The starting design was a 92-residue, three-helix minibinder lying across a CoA-binding domain-containing protein from Alphaproteobacteria.

Target: MNFDDEDRVIDSVLANTKTIALIGASVKEERASNSVMRNLLKRGYQVFPVNPGHAGGEILGQECFAKLTDIEHEIDMVDVFRRSDAVPEIVEEAIKCQVKTLWLQLDIGHAEAEAKARKNGITVISNRCPNIEFRRQESS

Starting binder: QNEDYYYDYDYEEGYSDPQEMVAYAVRSAKRRHMRRREQIEQEEDEELREEKFRAVDRAFQRYLEALEEYAKDDPKLYEAFIREIERLLRNQ

Structure prediction before any mutation:
């Protein structure tokens, strides 16, 4: 892939995404997932936090779900804040839900699962953080 | 134990620390930049090669500026950013 094309893909994804399932959401303000979720909400994205430990409650005012497949909404993007060995299962769920984009946060990656997601038509962004990408876009 | 209920545990292992996230982002951006320049060295057309070098160097600079903007309002994040930038400059 052309390296300029990677930034263009990221920009297109962020511009065209409306609904986001955030896997590994946290109530703890010091966590990256909390910071990213807060910024996504501020920017107008509809965010569905996923954390089995808080399912049935709320995170940042949004109803929290136990798993991706429990969300009865069309999901454009799955945003992942889980250890890399959890990615294969998340990819299986993303395929079932026909999500458009899988976004793996900094230092999260699983080559085989990412390849499977791409084979099933899912756009995969890995090793990037939306908060940093928004700043990059604004400084252009 | 039901590991699905321990999402927060996974994020405490250095990854969920915002300072380590910032430090990792700097190092990762540098690795990506070096890989792109190494690939450009394969271009035999000297004028095109120099144009590509300028483009990827600018992209790297813009990414670091965005990361600095992300970090600058939190003293701990900014310290982590500056420390990693200084480390990069010493290793050039």
């Amino acid at each position: 892939m052309n390296f300029d094309d990677e930034d263009r893909v990221i920009d297109s994804v962020l511009a065209n995404t409306k609904t986001i399932a955030l896997i590994g959401a946290s109530v703890k303000e010091e966590r990256a997932s909390n910071s990213v979720m807060r910024n996504l909400l501020k920017r107008g994205y509809q965010v569905f936090p996923v954390n089995p430990g808080h399912a049935g409650g709320e995170i940042l005012g949004q109803e929290c779900f136990a798993k991706l497949t429990d969300i009865e909404h069309e999901i454009d993007m799955v945003d992942v804040f889980r250890r890399s060995d959890a990615v294969p299962e998340i990819v299986e769920e993303a395929i079932k839900c026909q999500v458009k984009t899988l976004w793996l946060q900094l230092d999260i990656g699983h080559a085989e699962a990412e390849a499977k997601a791409r084979k099933n038509g899912i756009t995969v962004i890995s090793n990037r953080c939306p908060n940093i990408e928004f700043r990059r876009q604004e400084s252009s | 134990q039901n590991e699905d209920y321990y999402y927060d545990y996974d994020y405490e292992e250095g990854y969920s620390d915002p300072q380590e996230m910032v430090a990792y982002a700097v190092r990762s951006a540098k690795r990506r930049h070096m890989r792109r320049r190494e690939q450009i060295e394969q271009e035999e057309d000297e004028e095109l090669r120099e144009e590509k070098f300028r483009a990827v160097d600018r992209a790297f600079q813009r990414y670091l500026e965005a990361l600095e903007e992300y970090a600058k309002d939190d003293p701990k994040l900014y310290e982590a950013f500056i420390r990693e930038i200084e480390r990069l400059l010493r290793n050039q």

Helix 1 sat against the target's loops, with binder D10 and E12 forming salt bridges to target R82 and R31. Helix 2 crossed target L106 and reached F3, while helix 3 lay along target N131 to R136. All structures and binding effects here are model predictions, and none was measured in an experiment.

The first step, D8H+A25H+E69D, lowered predicted affinity relative to the start and was dropped. The variant had no reliable pose. Binder A25 had rested on target L106, where histidine may be too bulky, and a shorter aspartate may have strained the salt bridge from binder E69 to target R135. D8 had only grazed the target.

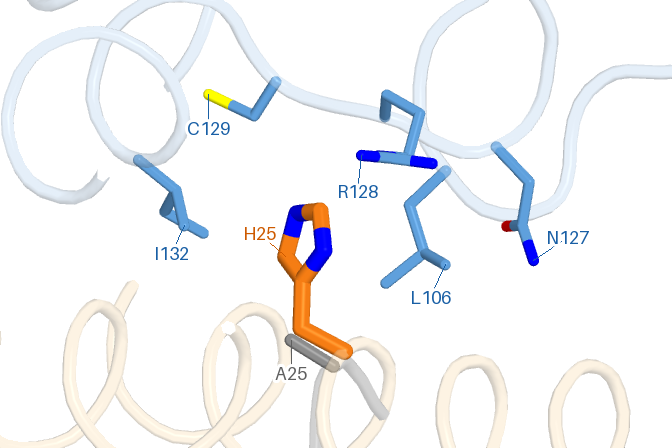
A25H near target L106 and I132, with the old side chain gray, the new one orange and target residues blue. Here and below, any dashes link polar atoms that lie close in one sampled model; a bond that most other predictions lack is treated as absent in the text.

According to the prediction, E12Y+Y24L+Y70E made the binder better at holding the target, and it became the running best. The pose shifted. In helix 1, position 12 traded its salt bridge with target R31 for packing on G24, N51, P52 and R82, plus a backbone hydrogen bond to R82. Binder L24 kept the contact with target D107. In helix 3, tyrosine 70 had only packed, whereas glutamate hydrogen-bonded to target N131 and paired with R135. The ring at 12 and the acid at 70 were both plausible contributors.

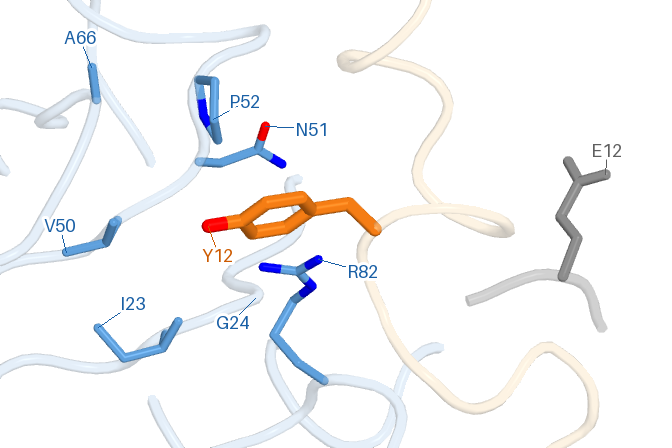
E12Y near target G24, N51, P52 and R82, with the old binder laid onto the new pose.

For predicted binding, G14A+P18L was beneficial and was carried forward. Both positions had been marginal at the interface. Binder A14, in the loop, now packed on target R82 and I108 and made a main-chain hydrogen bond with F81. Binder L18, in helix 2, packed on target E30, A32 and S35 and bonded to the E30 backbone. Replacing proline frees a backbone NH, which may explain that bond.

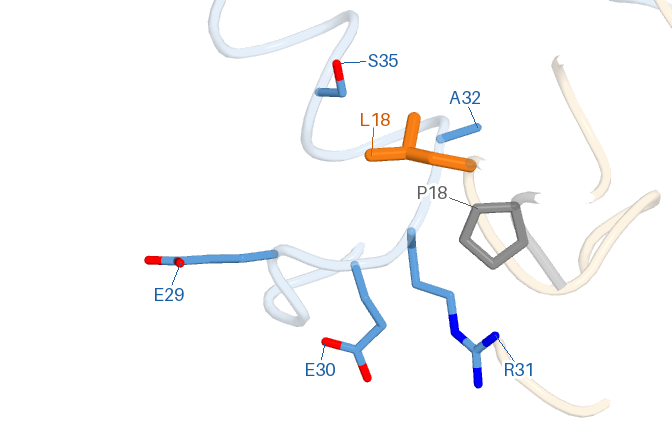
P18L beside target E30, A32 and S35.

With the running best as the baseline, D8Y+A59L+E65K raised predicted affinity and was kept. Only L59, in helix 3, gained a steady contact, reaching target F3 where alanine had not. Leucine against an aromatic ring was the most obvious explanation, though the mutations were not separated. Elsewhere, binder R62 gained a hydrogen bond to the backbone of target R136, and binder D10 lost two salt bridges.

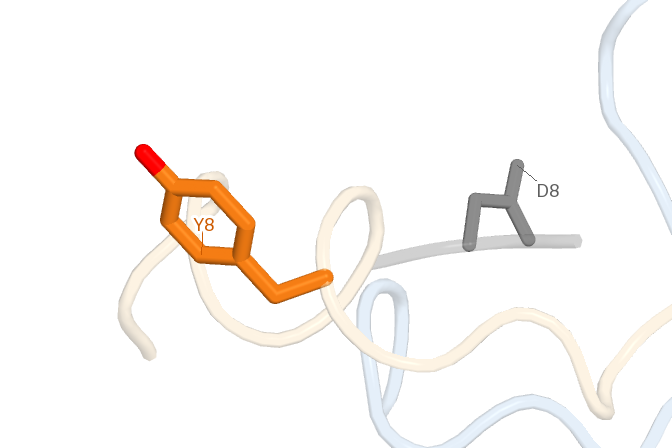
D8Y, with the old binder laid onto the new pose and no target residue close enough to draw.

The prediction for E13K+A66F was a binder far worse at holding the target, and it was discarded. No dependable pose emerged. Binder E13, in the loop, had paired with target R31 and hydrogen-bonded to S33, so lysine could have brought repulsion. Binder A66 had packed against target R135 and R136, perhaps leaving no room for a ring.

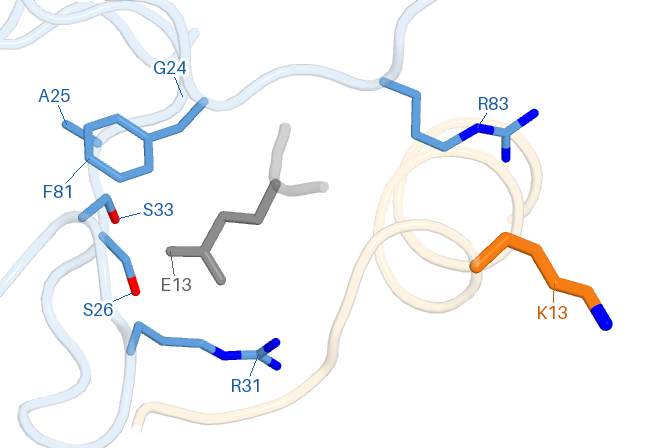
E13K near target R31, S33 and R83, with the variant laid onto the earlier pose.

E13Q+R62T was about inconsequential for predicted binding, so the running best stood. Binder Q13 lost the salt bridge and hydrogen bond, and T62 merely brushed target R136 and S139. The acid at 13 therefore looked dispensable, suggesting that the previous failure came from the added positive charge or from F66. Losing R62 removed both a hydrogen bond and a like-charge approach to target R136, which may have cancelled.

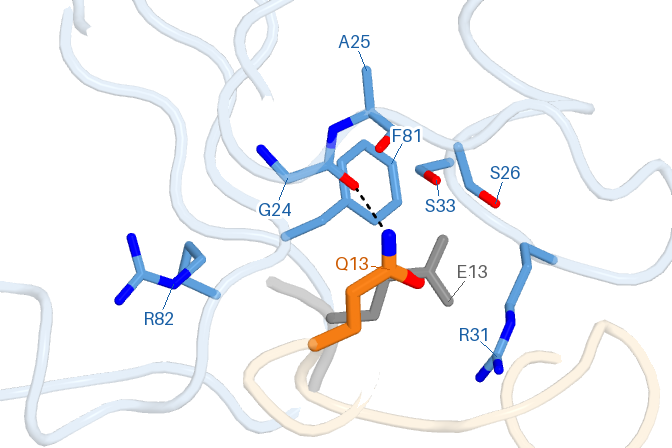
E13Q near target R31, S33 and R82.

L18M+L67M left predicted affinity near baseline and was not adopted. Binder M18 kept the backbone bond to target E30 and the packing on A32 and S35, adding R31. Binder M67 met target I132 as leucine had. Both sites seemed to accept a similar hydrophobic side chain.

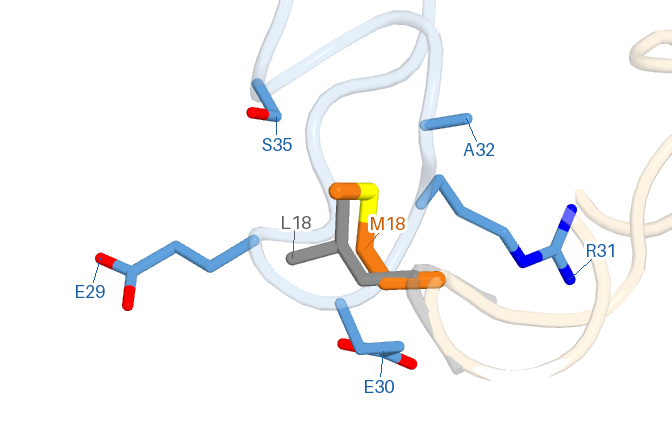
L18M beside target E30, R31, A32 and S35.

According to the model, K52L+L67V improved the binder's hold, giving a new running best. The direct contacts in helix 3 explained little: L52 only skimmed target M1 and F3, and V67 still packed on I132. The gains lay elsewhere, with binder E13 hydrogen-bonding to target S26, binder S16 to the backbone of target A32, and binder M21 packing on target C129. A subtle reseating may have been responsible.

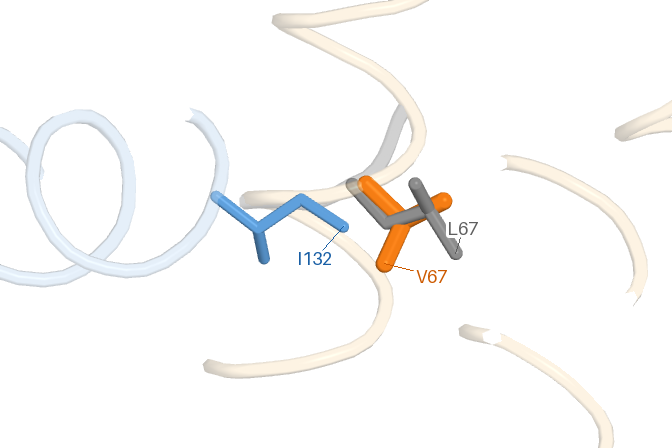
L67V against target I132.

For binding, D17E+A55Q+A71V was predicted to make little difference and was set aside. In the loop, the longer E17 formed a salt bridge with target R31, which aspartate had barely reached. Binder Q55 made new hydrogen bonds to target N2 and the F3 backbone, while V71 stayed off the interface. The pose shifted, however, and binder Y12 and E13 lost their contacts with target P52 and S26, possibly offsetting the gains.

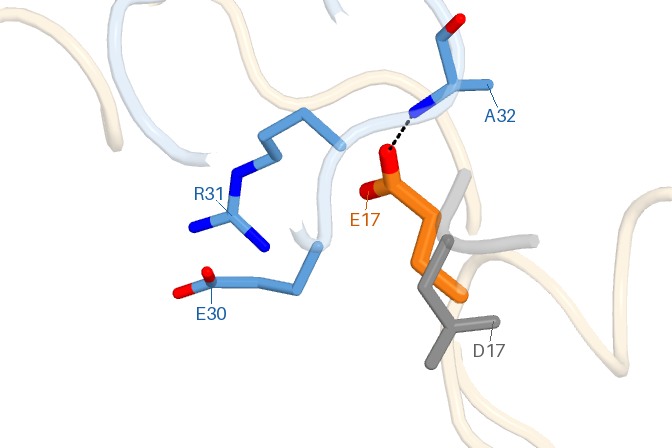
D17E beside target E30, R31 and A32.

Against the running best, Y9S+R32M+V56I kept computed affinity about level and was not retained. Binder S9 gave up tyrosine's contact with target G53, and I56 packed on target F3 as valine had. In helix 2, M32 preserved the packing on target R128 without arginine's like charge. Relieving that apparent repulsion brought no net gain in this combination.

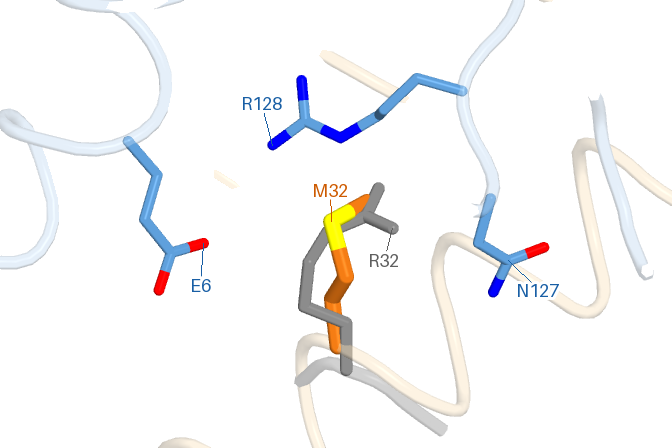
R32M near target E6, N127 and R128.

In the prediction, D10N+Y11Q+I40V left the binder much worse at holding the target, and it was rejected. The pose became uncertain. Asparagine could not keep binder D10's salt bridge with target K28, glutamine replaced the tyrosine that bonded to target R83, and valine shortened a side chain resting on target F3. Any of these could have mattered.

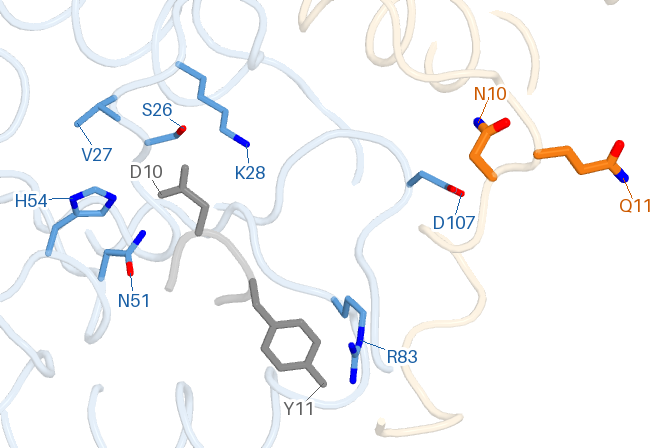
D10N and Y11Q near target K28 and R83, with the variant laid onto the earlier pose.

A14D+D17F had little effect on predicted binding and was not kept. Binder D14 formed salt bridges with target R82 and R83 but lost alanine's backbone bond to F81. Binder F17 packed on target E30 and R31, which aspartate had only grazed. An acid suits those arginines, but the lost bond and the cost of desolvating charges may have absorbed the benefit.

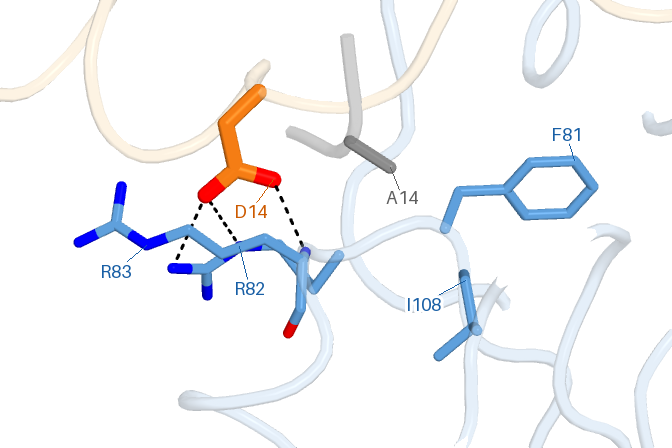
A14D beside target F81, R82 and R83.

Relative to the running best, Y6F+M21Q+E70K sharply lowered predicted affinity and was dropped. No convincing pose remained. Binder Y6 had made no steady contact, making the other mutations likelier causes. Glutamine put a polar amide where binder M21 had packed on target A32 and C129, and lysine reversed the charge that had paired binder E70 with target R135.

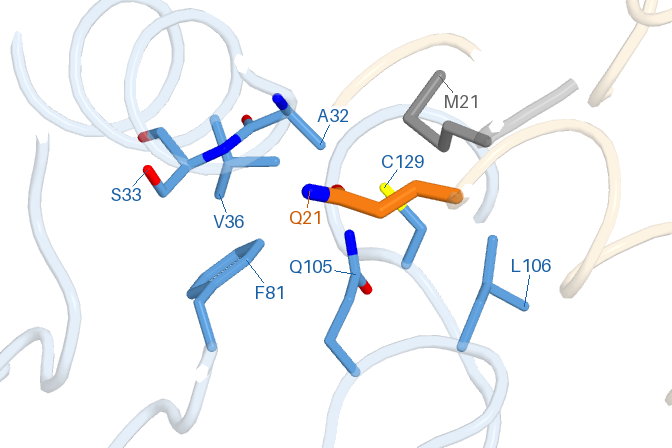
M21Q near target A32, L106 and C129, with the variant laid onto the earlier pose.

By the prediction, E13P+A55Q made the binder neither better nor worse at holding the target, and the running best stayed. Binder P13 packed on target R83 in place of glutamate's contacts with G24 and S26, again suggesting that the acid was optional. Binder Q55 hydrogen-bonded to target N2, D4 and the F3 backbone, for a second time without an overall gain.

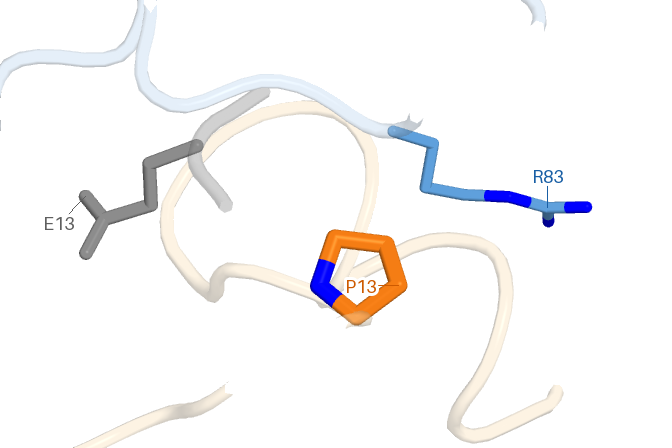
E13P beside target R83, with the old binder laid onto the new pose.

For predicted binding, Y12E+A25V+V67L was very harmful and was discarded. Restoring glutamate at 12 recovered the salt bridge with target R31 but lost the P52 packing and the backbone bond to R82. Binder V25 touched target I132 as well as L106, and L67 still met I132. Two mutations reversed parts of earlier gains, and both variants that enlarged A25 fared worse, so the loss could not be pinned on one site.

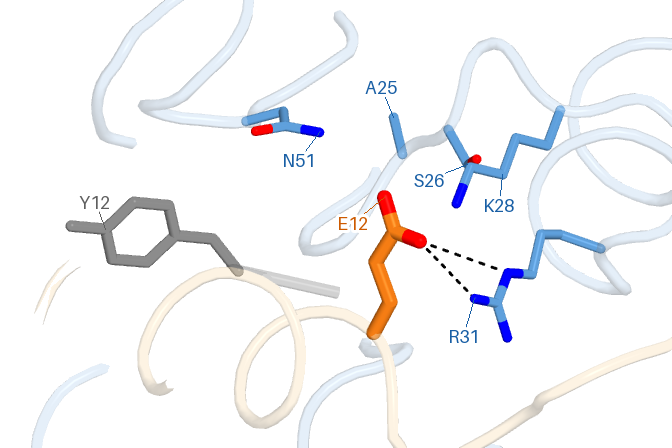
Y12E near target K28, R31 and N51, with the old binder laid onto the new pose.

Compared with the running best, R32E+L52V+E70R greatly reduced predicted affinity and was not adopted. Binder E32 did not pair with target R128 and instead sat near the like-charged E6. Binder V52 packed on target F3. Binder R70 hydrogen-bonded to target S35 and kept I132, but lost the bonds to N131 and R135. This echoed the lysine variant at 70, though neither mutation was tested alone.

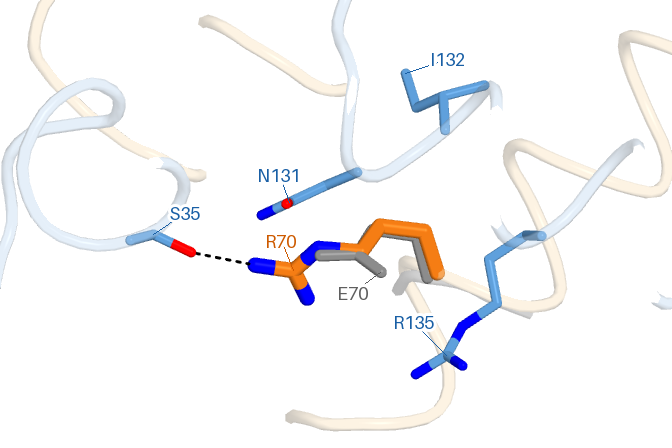
E70R near target S35, N131, I132 and R135.

The best design overall was the one reached at the K52L+L67V step, carrying D8Y+E12Y+G14A+P18L+Y24L+K52L+A59L+E65K+L67V+Y70E. It was predicted to bind far better than the start, with a confidently modelled interface.

Final binder: QNEDYYYYYDYYEAYSDLQEMVALAVRSAKRRHMRRREQIEQEEDEELREELFRAVDRLFQRYLKAVEEEAKDDPKLYEAFIREIERLLRNQ

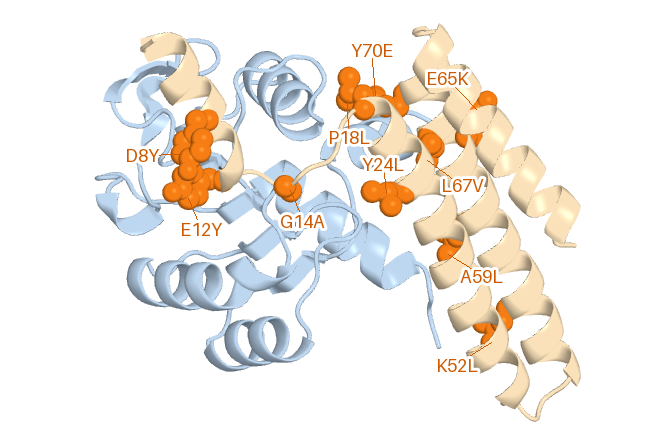
The final complex, with the target pale blue, the binder pale orange and side chains that differ from the start as orange spheres.

The predictions favor a binder that spans several patches, although most assignments rest on grouped mutations. At the target's loops, they favor tyrosine at binder 12 against target P52 and R82, alanine or aspartate at 14, and leucine or methionine at 18, with backbone hydrogen bonds to target E30, A32 and F81 in the best design. Binder D10 and Y11, facing target K28 and R83, seem worth keeping. In the middle, they favor nonpolar side chains at binder 21, 24 and 25 against target C129 and L106. Target F3 suits a hydrophobic cluster from binder 40, 56 and 59, and the target's last helix suits valine at binder 67 against I132 and glutamate at 70 against N131 and R135.

The features to avoid, all seen in variants predicted to be weaker, are positive charge at binder 13 or 70, an acid at 12 or 32, a polar residue at 21, and anything larger than alanine at 25 or 66. Extra polar contacts from binder 14, 17 or 55 brought no predicted gain in the combinations tried.